Engineer: The only cysteine in our target, adenosylcobinamide kinase, sits on a strand at the site for a 64-residue minibinder.

The target is: MHLIIGGRYSGKRAYALTLFPEGVQVLICDLAREQPEAVTEAGLAINLQEAVRTLLRRDTDATEFFTARLERLRHSVLVGDEVGSGVVPVDPFERLWRDETGFLYQMLAREAERVDRVWAGIPTRLKG

The starting binder is: SLNMSAFKFPPSSSPRSYIFVLDLVDGEITVDFYNDEGLTEEEEKEAEENLKIALEIFEKIISQ

Here is the predicted structure of the unmutated complex.
Amino acid sequence: MHLIIGGRYSGKRAYALTLFPEGVQVLICDLAREQPEAVTEAGLAINLQEAVRTLLRRDTDATEFFTARLERLRHSVLVGDEVGSGVVPVDPFERLWRDETGFLYQMLAREAERVDRVWAGIPTRLKG
Amino acid sequence: SLNMSAFKFPPSSSPRSYIFVLDLVDGEITVDFYNDEGLTEEEEKEAEENLKIALEIFEKIISQ
């Protein structure tokens, strides 16, 4: 599994797309739009932080949800926005979402074979 | 079901590839084009043909 994180508009999606071979169709799961269960149906999942939002609204622990699916995600690329930098949100749901996304990213980073951070279009390898 | 797909092609005269991301949004097919900087006029014509291939494949997927 390959985890890619970075700020909104950092170039994470463009970078993730360069990791796939030529001549292969890559299915993409947009977790801002699809149910989190679809994450195992695609080689590339984007907007990972939005799956946490959806799971919180269902009262489902996001770290547990993804832990149960790690084997099926072993060859996937997962892309998410960095959260938790800057001012702490006033909205209690946004605070919980920020914290729960951070916990998920810590677990995924432990389990991933490779972790990259993208900033200003520049990927930096953190693990692997 | 998933309706977003990436299609990656090598240009005929370049060591780098370019990518089309095709998506079905509100009944319309959208196309985003990545890594297209510096393509020659000839490479742009090849990319137009490769986009047609990608669209044919994508249309079969979304029409099922």
């Amino acid at each position: 599994m390959h985890l890619i994180i970075g700020g909104r508009y950092s170039g994470k999606r463009a970078y993730a797309l360069t990791l796939f071979p030529e001549g292969v169709q890559v299915l993409i799961c947009d977790l801002a739009r699809e149910q989190p269960e679809a994450v195992t149906e695609a080689g590339l999942a984007i907007n990972l932080q939005e799956a946490v939002r959806t799971l919180l609204r269902r009262d489902t622990d996001a770290t547990e949800f993804f832990t149960a699916r790690l084997e099926r995600l072993r060859h996937s690329v997962l892309v998410g926005d960095e959260v938790g930098s800057g001012v702490v949100p006033v909205d209690p749901f946004e605070r919980l979402w920020r914290d729960e996304t951070g916990f998920l990213y810590q677990m995924l980073a432990r389990e991933a074979e490779r972790v990259d951070r993208v900033w200003a279009g520049i990927p930096t390898r953190l693990k692997g | 079901s998933l309706n977003m797909s990436a299609f990656k092609f090598p240009p005929s005269s370049s060591p780098r590839s370019y990518i089309f991301v095709l998506d079905l949004v509100d009944g319309e097919i959208t196309v985003d084009f990545y890594n297209d900087e510096g393509l020659t006029e000839e490479e742009e014509k090849e990319a137009e043909e490769n986009l047609k291939i990608a669209l044919e494949i994508f249309e079969k997927i979304i029409s099922q």

How do they meet?

Analyst: Every structure and outcome here is computed, not measured. The binder's first strand pairs backbone to backbone with target Gly23, Val26 and Ile28, while binder Leu2 rests on that cysteine, Cys29. The second and third strands cover a target helix around Leu17.

Engineer: What does S5W do on the binder's first strand?

Analyst: Ser5 touches and hydrogen-bonds to target Gln25. The variant strongly outperforms the start in silico and becomes the working design. Tryptophan lies across target Gln25, Val26 and Leu27, and binder Ile57 now reaches Gln25 too. The broad ring probably buries enough surface to outweigh the lost hydrogen bond.

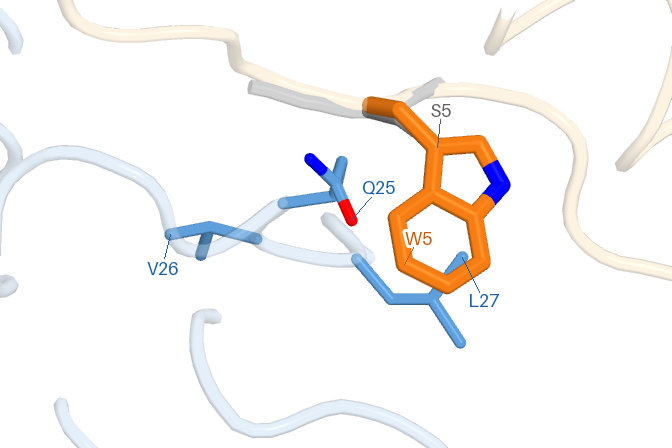
S5W beside target Gln25, Val26 and Leu27, with the old side chain gray, the new one orange and target residues blue. These views use one predicted model apiece and draw its polar contacts as dashes; the text follows the consensus of the predictions, so the two can differ.

Engineer: And M4E, next door?

Analyst: Met4 meets target Ile28 through packing and a backbone hydrogen bond. The swap is predicted to be damaging. Glutamate keeps both and adds salt bridges to target Arg13 and Arg33, but nearby target Asp30 may repel it.

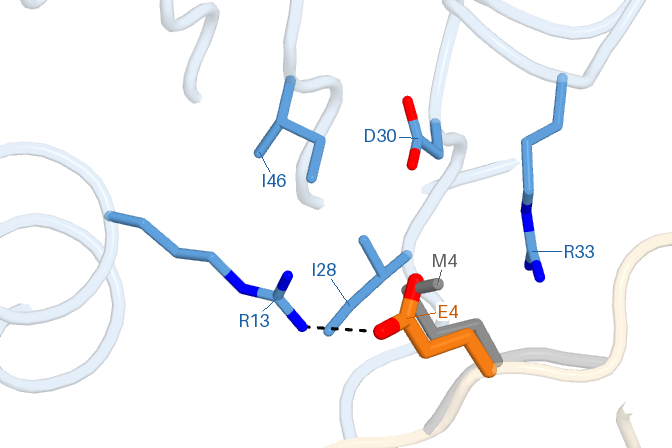
M4E among target Arg13, Ile28, Asp30 and Arg33.

Engineer: What about M4L, replacing that same methionine against target Ile28?

Analyst: This variant is far less likely to bind, by the model. Leucine makes the same contacts, so they don't explain the drop. Perhaps a branched side chain fits less comfortably.

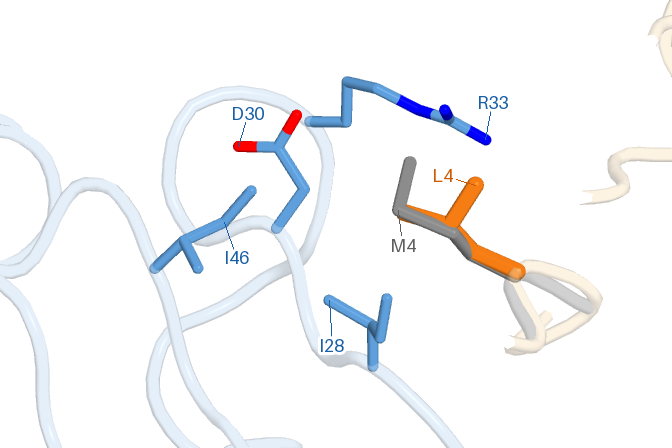
M4L near target Ile28, Asp30, Arg33 and Ile46.

Engineer: How do F33R and Y34I fare together on the third strand?

Analyst: Phe33 has no lasting target contact, and Tyr34 only grazes target Arg13 and Ala14. The pair is predicted to be advantageous, and both carry forward. Ile34 settles on Ala14, while the new arginine finds no steady partner. Binder Asp32 gains a salt bridge to Arg13, and binder Ala6 meets target Leu17. The sheet may sit better on the helix, though neither swap can take sole credit.

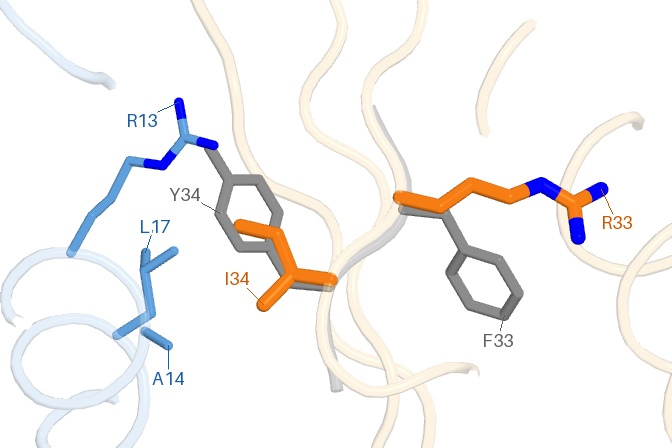
F33R and Y34I with target Arg13, Ala14 and Leu17.

Engineer: What does M4E do in this background?

Analyst: Met4 now touches target Asp30 as well as Ile28. The variant underperforms badly in silico. Glutamate again bridges to target Arg13 and Arg33, which apparently cannot repay losing methionine and placing an acid beside Asp30.

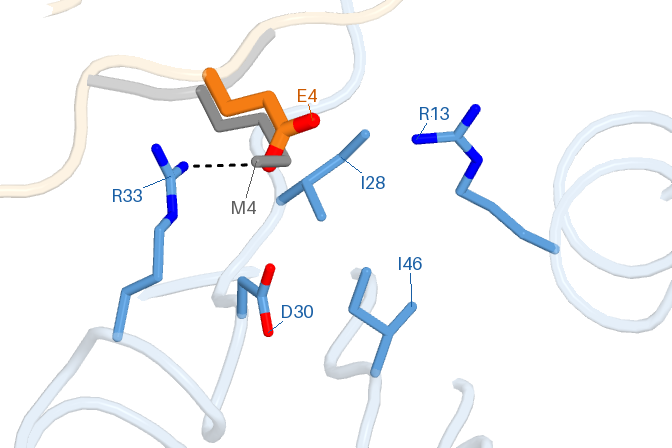
M4E with target Arg13, Ile28, Asp30 and Arg33.

Engineer: And V21Y with V25E, on the second strand?

Analyst: Val21 brushes target Leu17 and Ile28, and Val25 just reaches target Arg33. By the model, binding is much less likely. The variant cannot be placed reliably, so no contacts explain the loss or single out either swap.

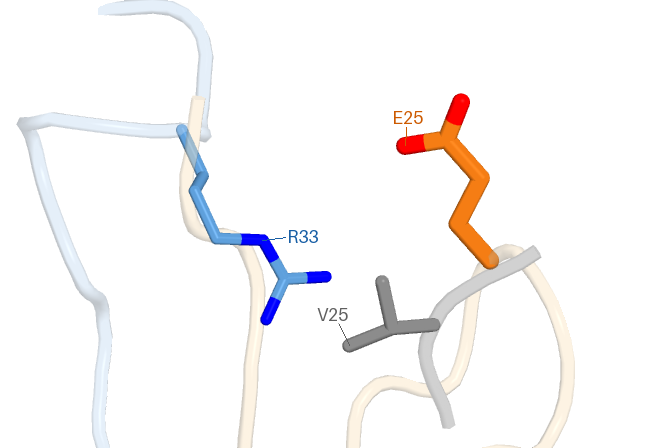
V25E near target Arg33, with the variant overlaid on the earlier design's pose.

Engineer: What happens with W5F plus D23E?

Analyst: Trp5 covers target Gln25 through Leu27, and second-strand Asp23 forms a salt bridge with target Arg33. The combination is predicted to be severely damaging. Phenylalanine touches only Leu27, while glutamate keeps the bridge but approaches target Asp30. Reduced coverage and repulsion could both contribute.

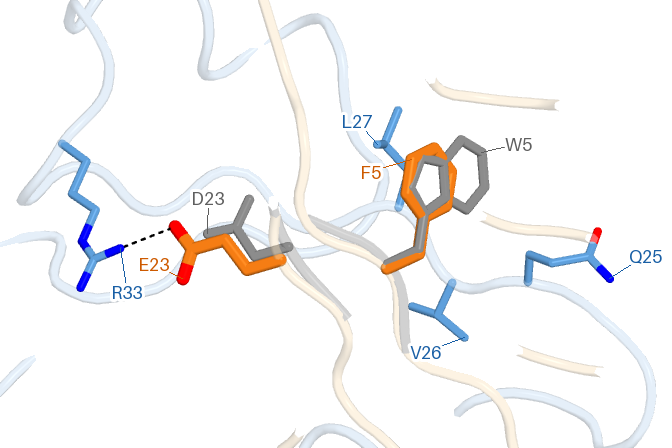
W5F and D23E with target Gln25, Val26, Leu27 and Arg33.

Engineer: What of S1N, at the binder's tip?

Analyst: Ser1 makes glancing contact with target Glu34. The swap is predicted to be tolerated, with no clear gain, so serine stays. Asparagine is equally peripheral, which probably explains it.

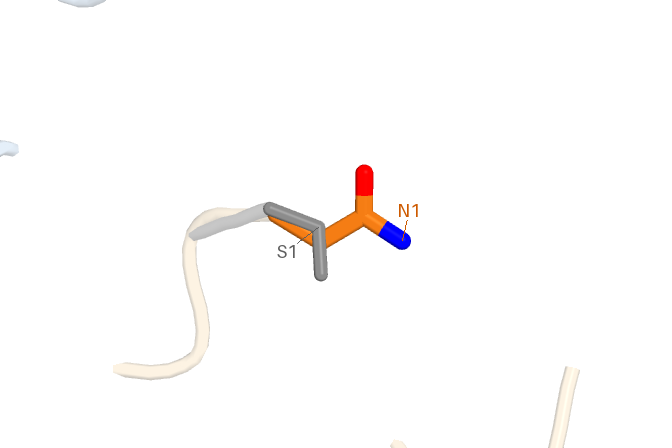
S1N, with no target residue close enough to draw.

Engineer: And L2Y, in the same loop?

Analyst: Leu2 nestles among target Leu27, Cys29, Glu34 and Glu41. In silico, the variant greatly underperforms the working design. Tyrosine reaches target Ala38 and hydrogen-bonds to Glu41, but leaves Cys29, and binder Ile57 loses target Gln25. The ring may be too large for leucine's niche.

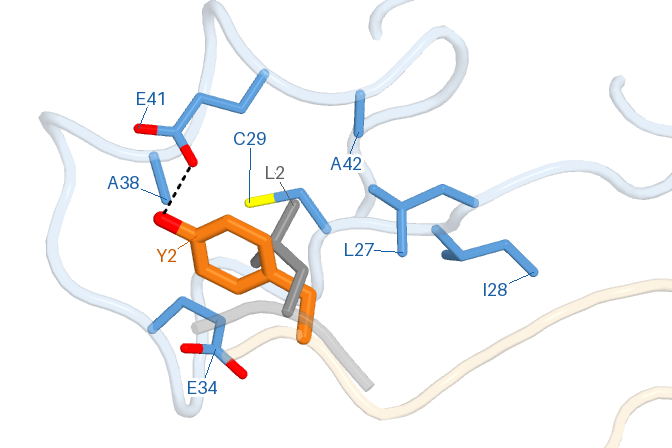
L2Y among target Leu27, Cys29, Glu34, Ala38 and Glu41.

Engineer: How does L2R do in that niche?

Analyst: It is less likely to bind, by the model. Arginine keeps target Leu27 and forms a salt bridge with target Glu41, but gives up Cys29 and Glu34. The charge pair seems a poor trade for nonpolar packing.

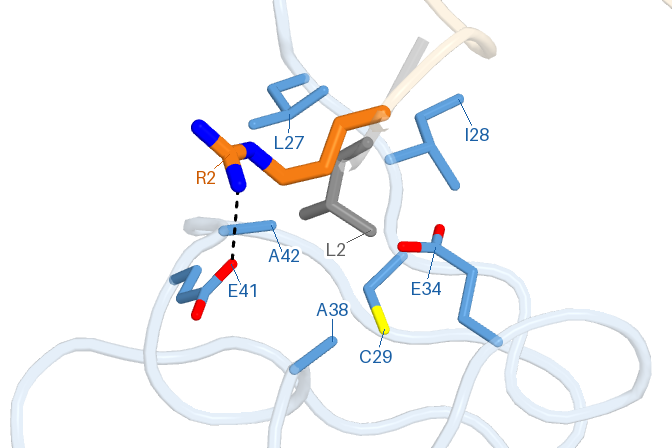
L2R among target Leu27, Cys29, Glu34 and Glu41.

Engineer: Suppose L2H comes with M4I?

Analyst: Leu2 fills its niche by target Cys29, and Met4 lies against target Ile28 and Asp30. Together the swaps are predicted to be highly damaging. Histidine touches only target Arg33, while isoleucine keeps Ile28 and also meets Arg33. The vacated niche or branching at position 4 could be responsible.

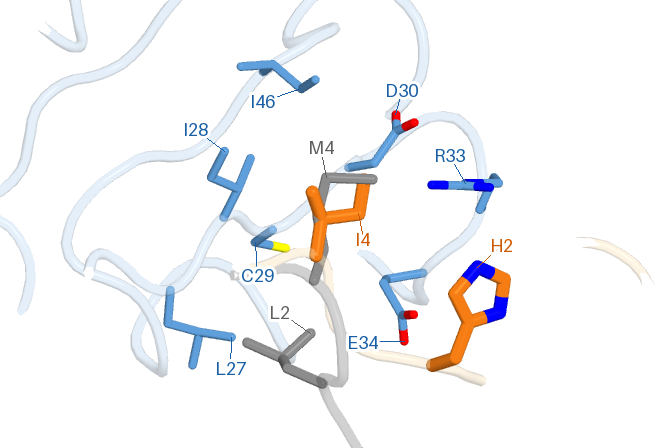
L2H and M4I near target Leu27, Ile28, Cys29 and Arg33.

Engineer: What about V21K with I57L?

Analyst: Val21 skims target Leu17 and Ile28, and Ile57, on the binder's helix, leans on target Gln25. This variant underperforms sharply in silico and has no dependable placement. Lysine may be costly in those nonpolar surroundings, but there are no contacts to confirm that.

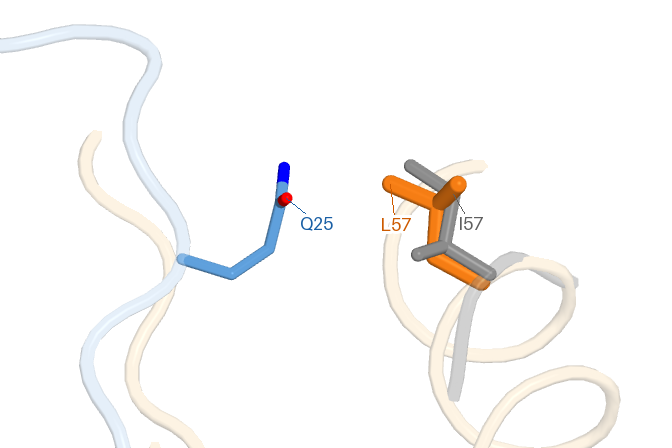
I57L near target Gln25, with the variant overlaid on the earlier design's pose.

Engineer: And W5Y?

Analyst: Trp5 spans target Gln25, Val26 and Leu27. The variant is about as likely to bind, by the model, and tryptophan stays. Tyrosine loses Val26 but reaches both Gln25 and Leu27, which may be enough for an aromatic ring.

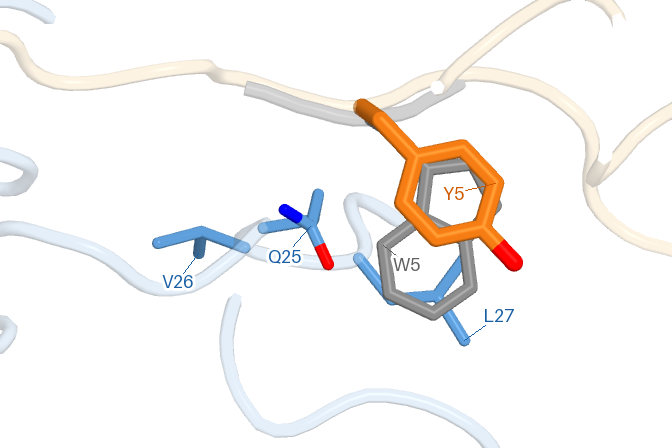
W5Y beside target Gln25, Val26 and Leu27.

Engineer: What do M4R and K8R do together?

Analyst: Met4 contacts target Ile28 and Asp30. Farther along the strand, Lys8 touches target Glu22 and hydrogen-bonds to the target backbone at Leu17 and Phe20. The pair is predicted to be very damaging. Arg4 bridges to Asp30 but sits near positive target Arg33, while Arg8 bridges to Glu22 but loses the Leu17 bond. Either cost might outweigh the new salt bridges.

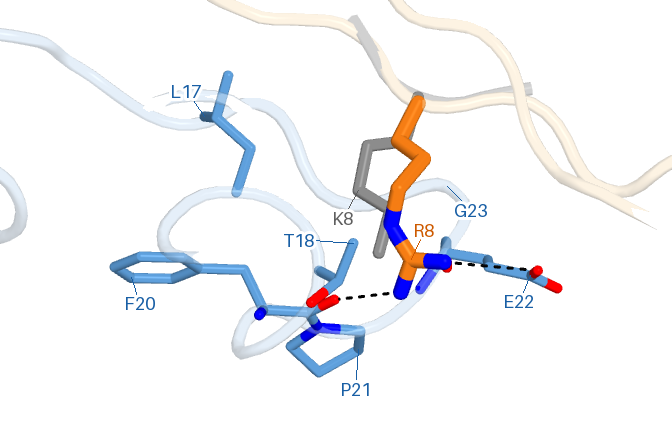
K8R near target Leu17, Thr18, Phe20 and Glu22.

Engineer: How about S17N with I19F?

Analyst: Ser17, in a loop, hydrogen-bonds to target Glu22, and second-strand Ile19 rests on target Leu17. The variant roughly matches the working design in silico and is not kept. Asparagine loses the bond, phenylalanine adds target Thr18, and binder Ile34 meets target Arg13. Gains and losses may cancel.

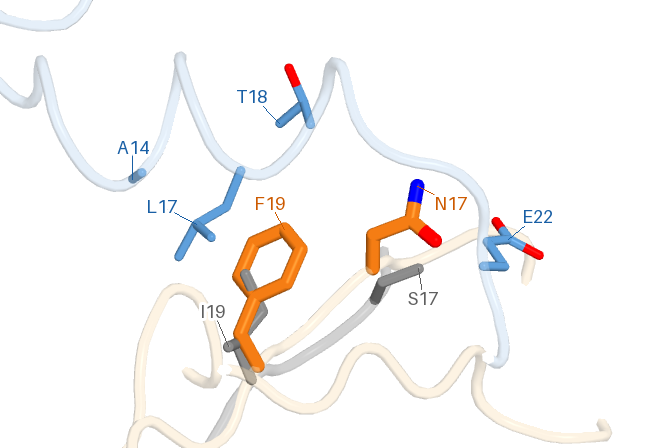
S17N and I19F with target Leu17, Thr18 and Glu22.

Engineer: And W5N, where tryptophan covers target Gln25 through Leu27?

Analyst: Binding becomes far less likely, by the model. Asparagine hydrogen-bonds to Gln25 and touches Leu27, but misses Val26. Binder Ile57 loses Gln25, and binder Lys8 loses its bond to target Leu17. As with serine, a small polar group seems no substitute for a broad ring.

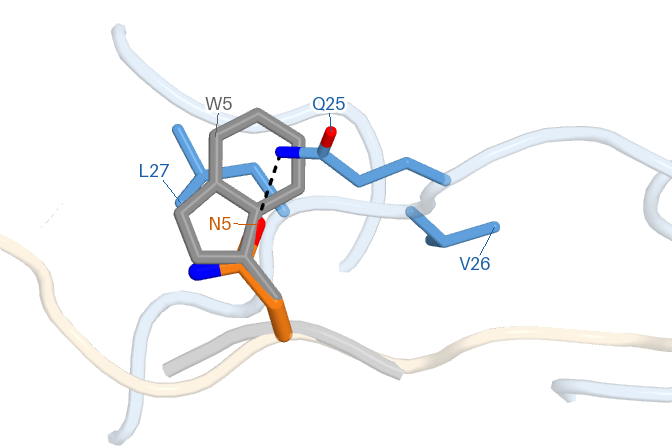
W5N beside target Gln25, Val26 and Leu27.

Engineer: What comes of L2V plus K8T?

Analyst: Leu2 sits by target Cys29, and Lys8 bonds to the backbone at the target helix's end. The variant underperforms in silico. Valine keeps leucine's partners and binder Ser1 gains a backbone hydrogen bond to target Glu34, but threonine merely grazes target Gly23. Losing lysine's reach is a plausible cause, though the swaps are not separated.

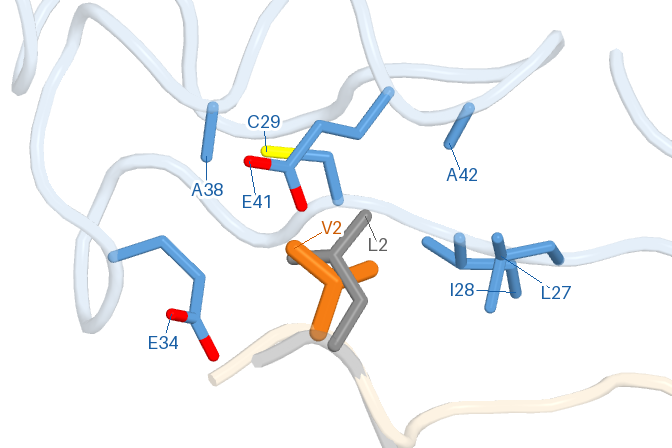
L2V among target Leu27, Cys29, Glu34 and Glu41.

Engineer: What does N50Y do on the binder's helix?

Analyst: Asn50 has no persistent target contact. The swap is predicted to be advantageous and joins the working design. Tyrosine has no such contact either. Binder Val21 now packs against target Ile28 and binder Ile34 against target Leu17, while binder Ala6 and Lys8 lose Leu17. The benefit may be indirect, through how the helix supports the sheet.

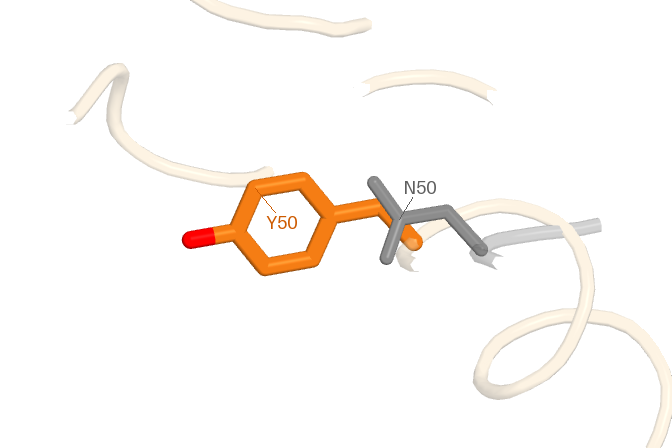
N50Y, with no target residue close enough to draw.

Engineer: And M4E with binder Tyr50 in place?

Analyst: Met4 still lies against target Ile28. Here the swap is predicted to be tolerated, without improvement, so methionine stays. Glutamate again bridges to target Arg13 and Arg33 beside Asp30, and those contacts don't explain the milder result.

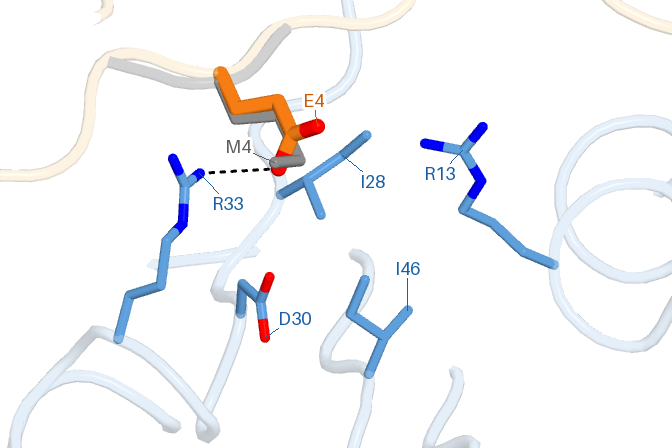
M4E near target Arg13, Ile28, Asp30 and Arg33.

Engineer: Which design comes out best overall?

Analyst: The one carrying S5W, F33R, Y34I and N50Y, which far outperforms the start in silico and has a confidently predicted interface.

Its sequence is: SLNMWAFKFPPSSSPRSYIFVLDLVDGEITVDRINDEGLTEEEEKEAEEYLKIALEIFEKIISQ

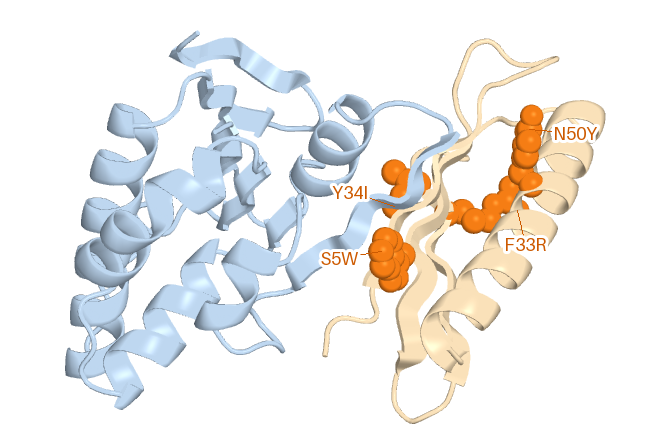
The final complex, with the target pale blue, the binder pale orange and side chains that differ from the start as orange spheres.

Engineer: So what does this target want from a binder?

Analyst: The predictions favor a first strand paired with the target's strand, with a broad aromatic, tryptophan or tyrosine, at binder position 5. They favor leucine at 2 against target Cys29, methionine at 4 on target Ile28, and lysine at 8 reaching the target backbone. Nonpolar binder residues at 19, 21 and 34 cover target Ala14, Leu17 and Ile28, while binder Asp23 and Asp32 pair with target Arg33 and Arg13, respectively. Binder Tyr50 appears to help indirectly.

They disfavor small polar residues at binder position 5, bulky or charged ones at 2 and, less certainly, at 21. At 4, branching fares poorly and charge never brings a predicted gain, perhaps because the target presents both positive and negative groups there.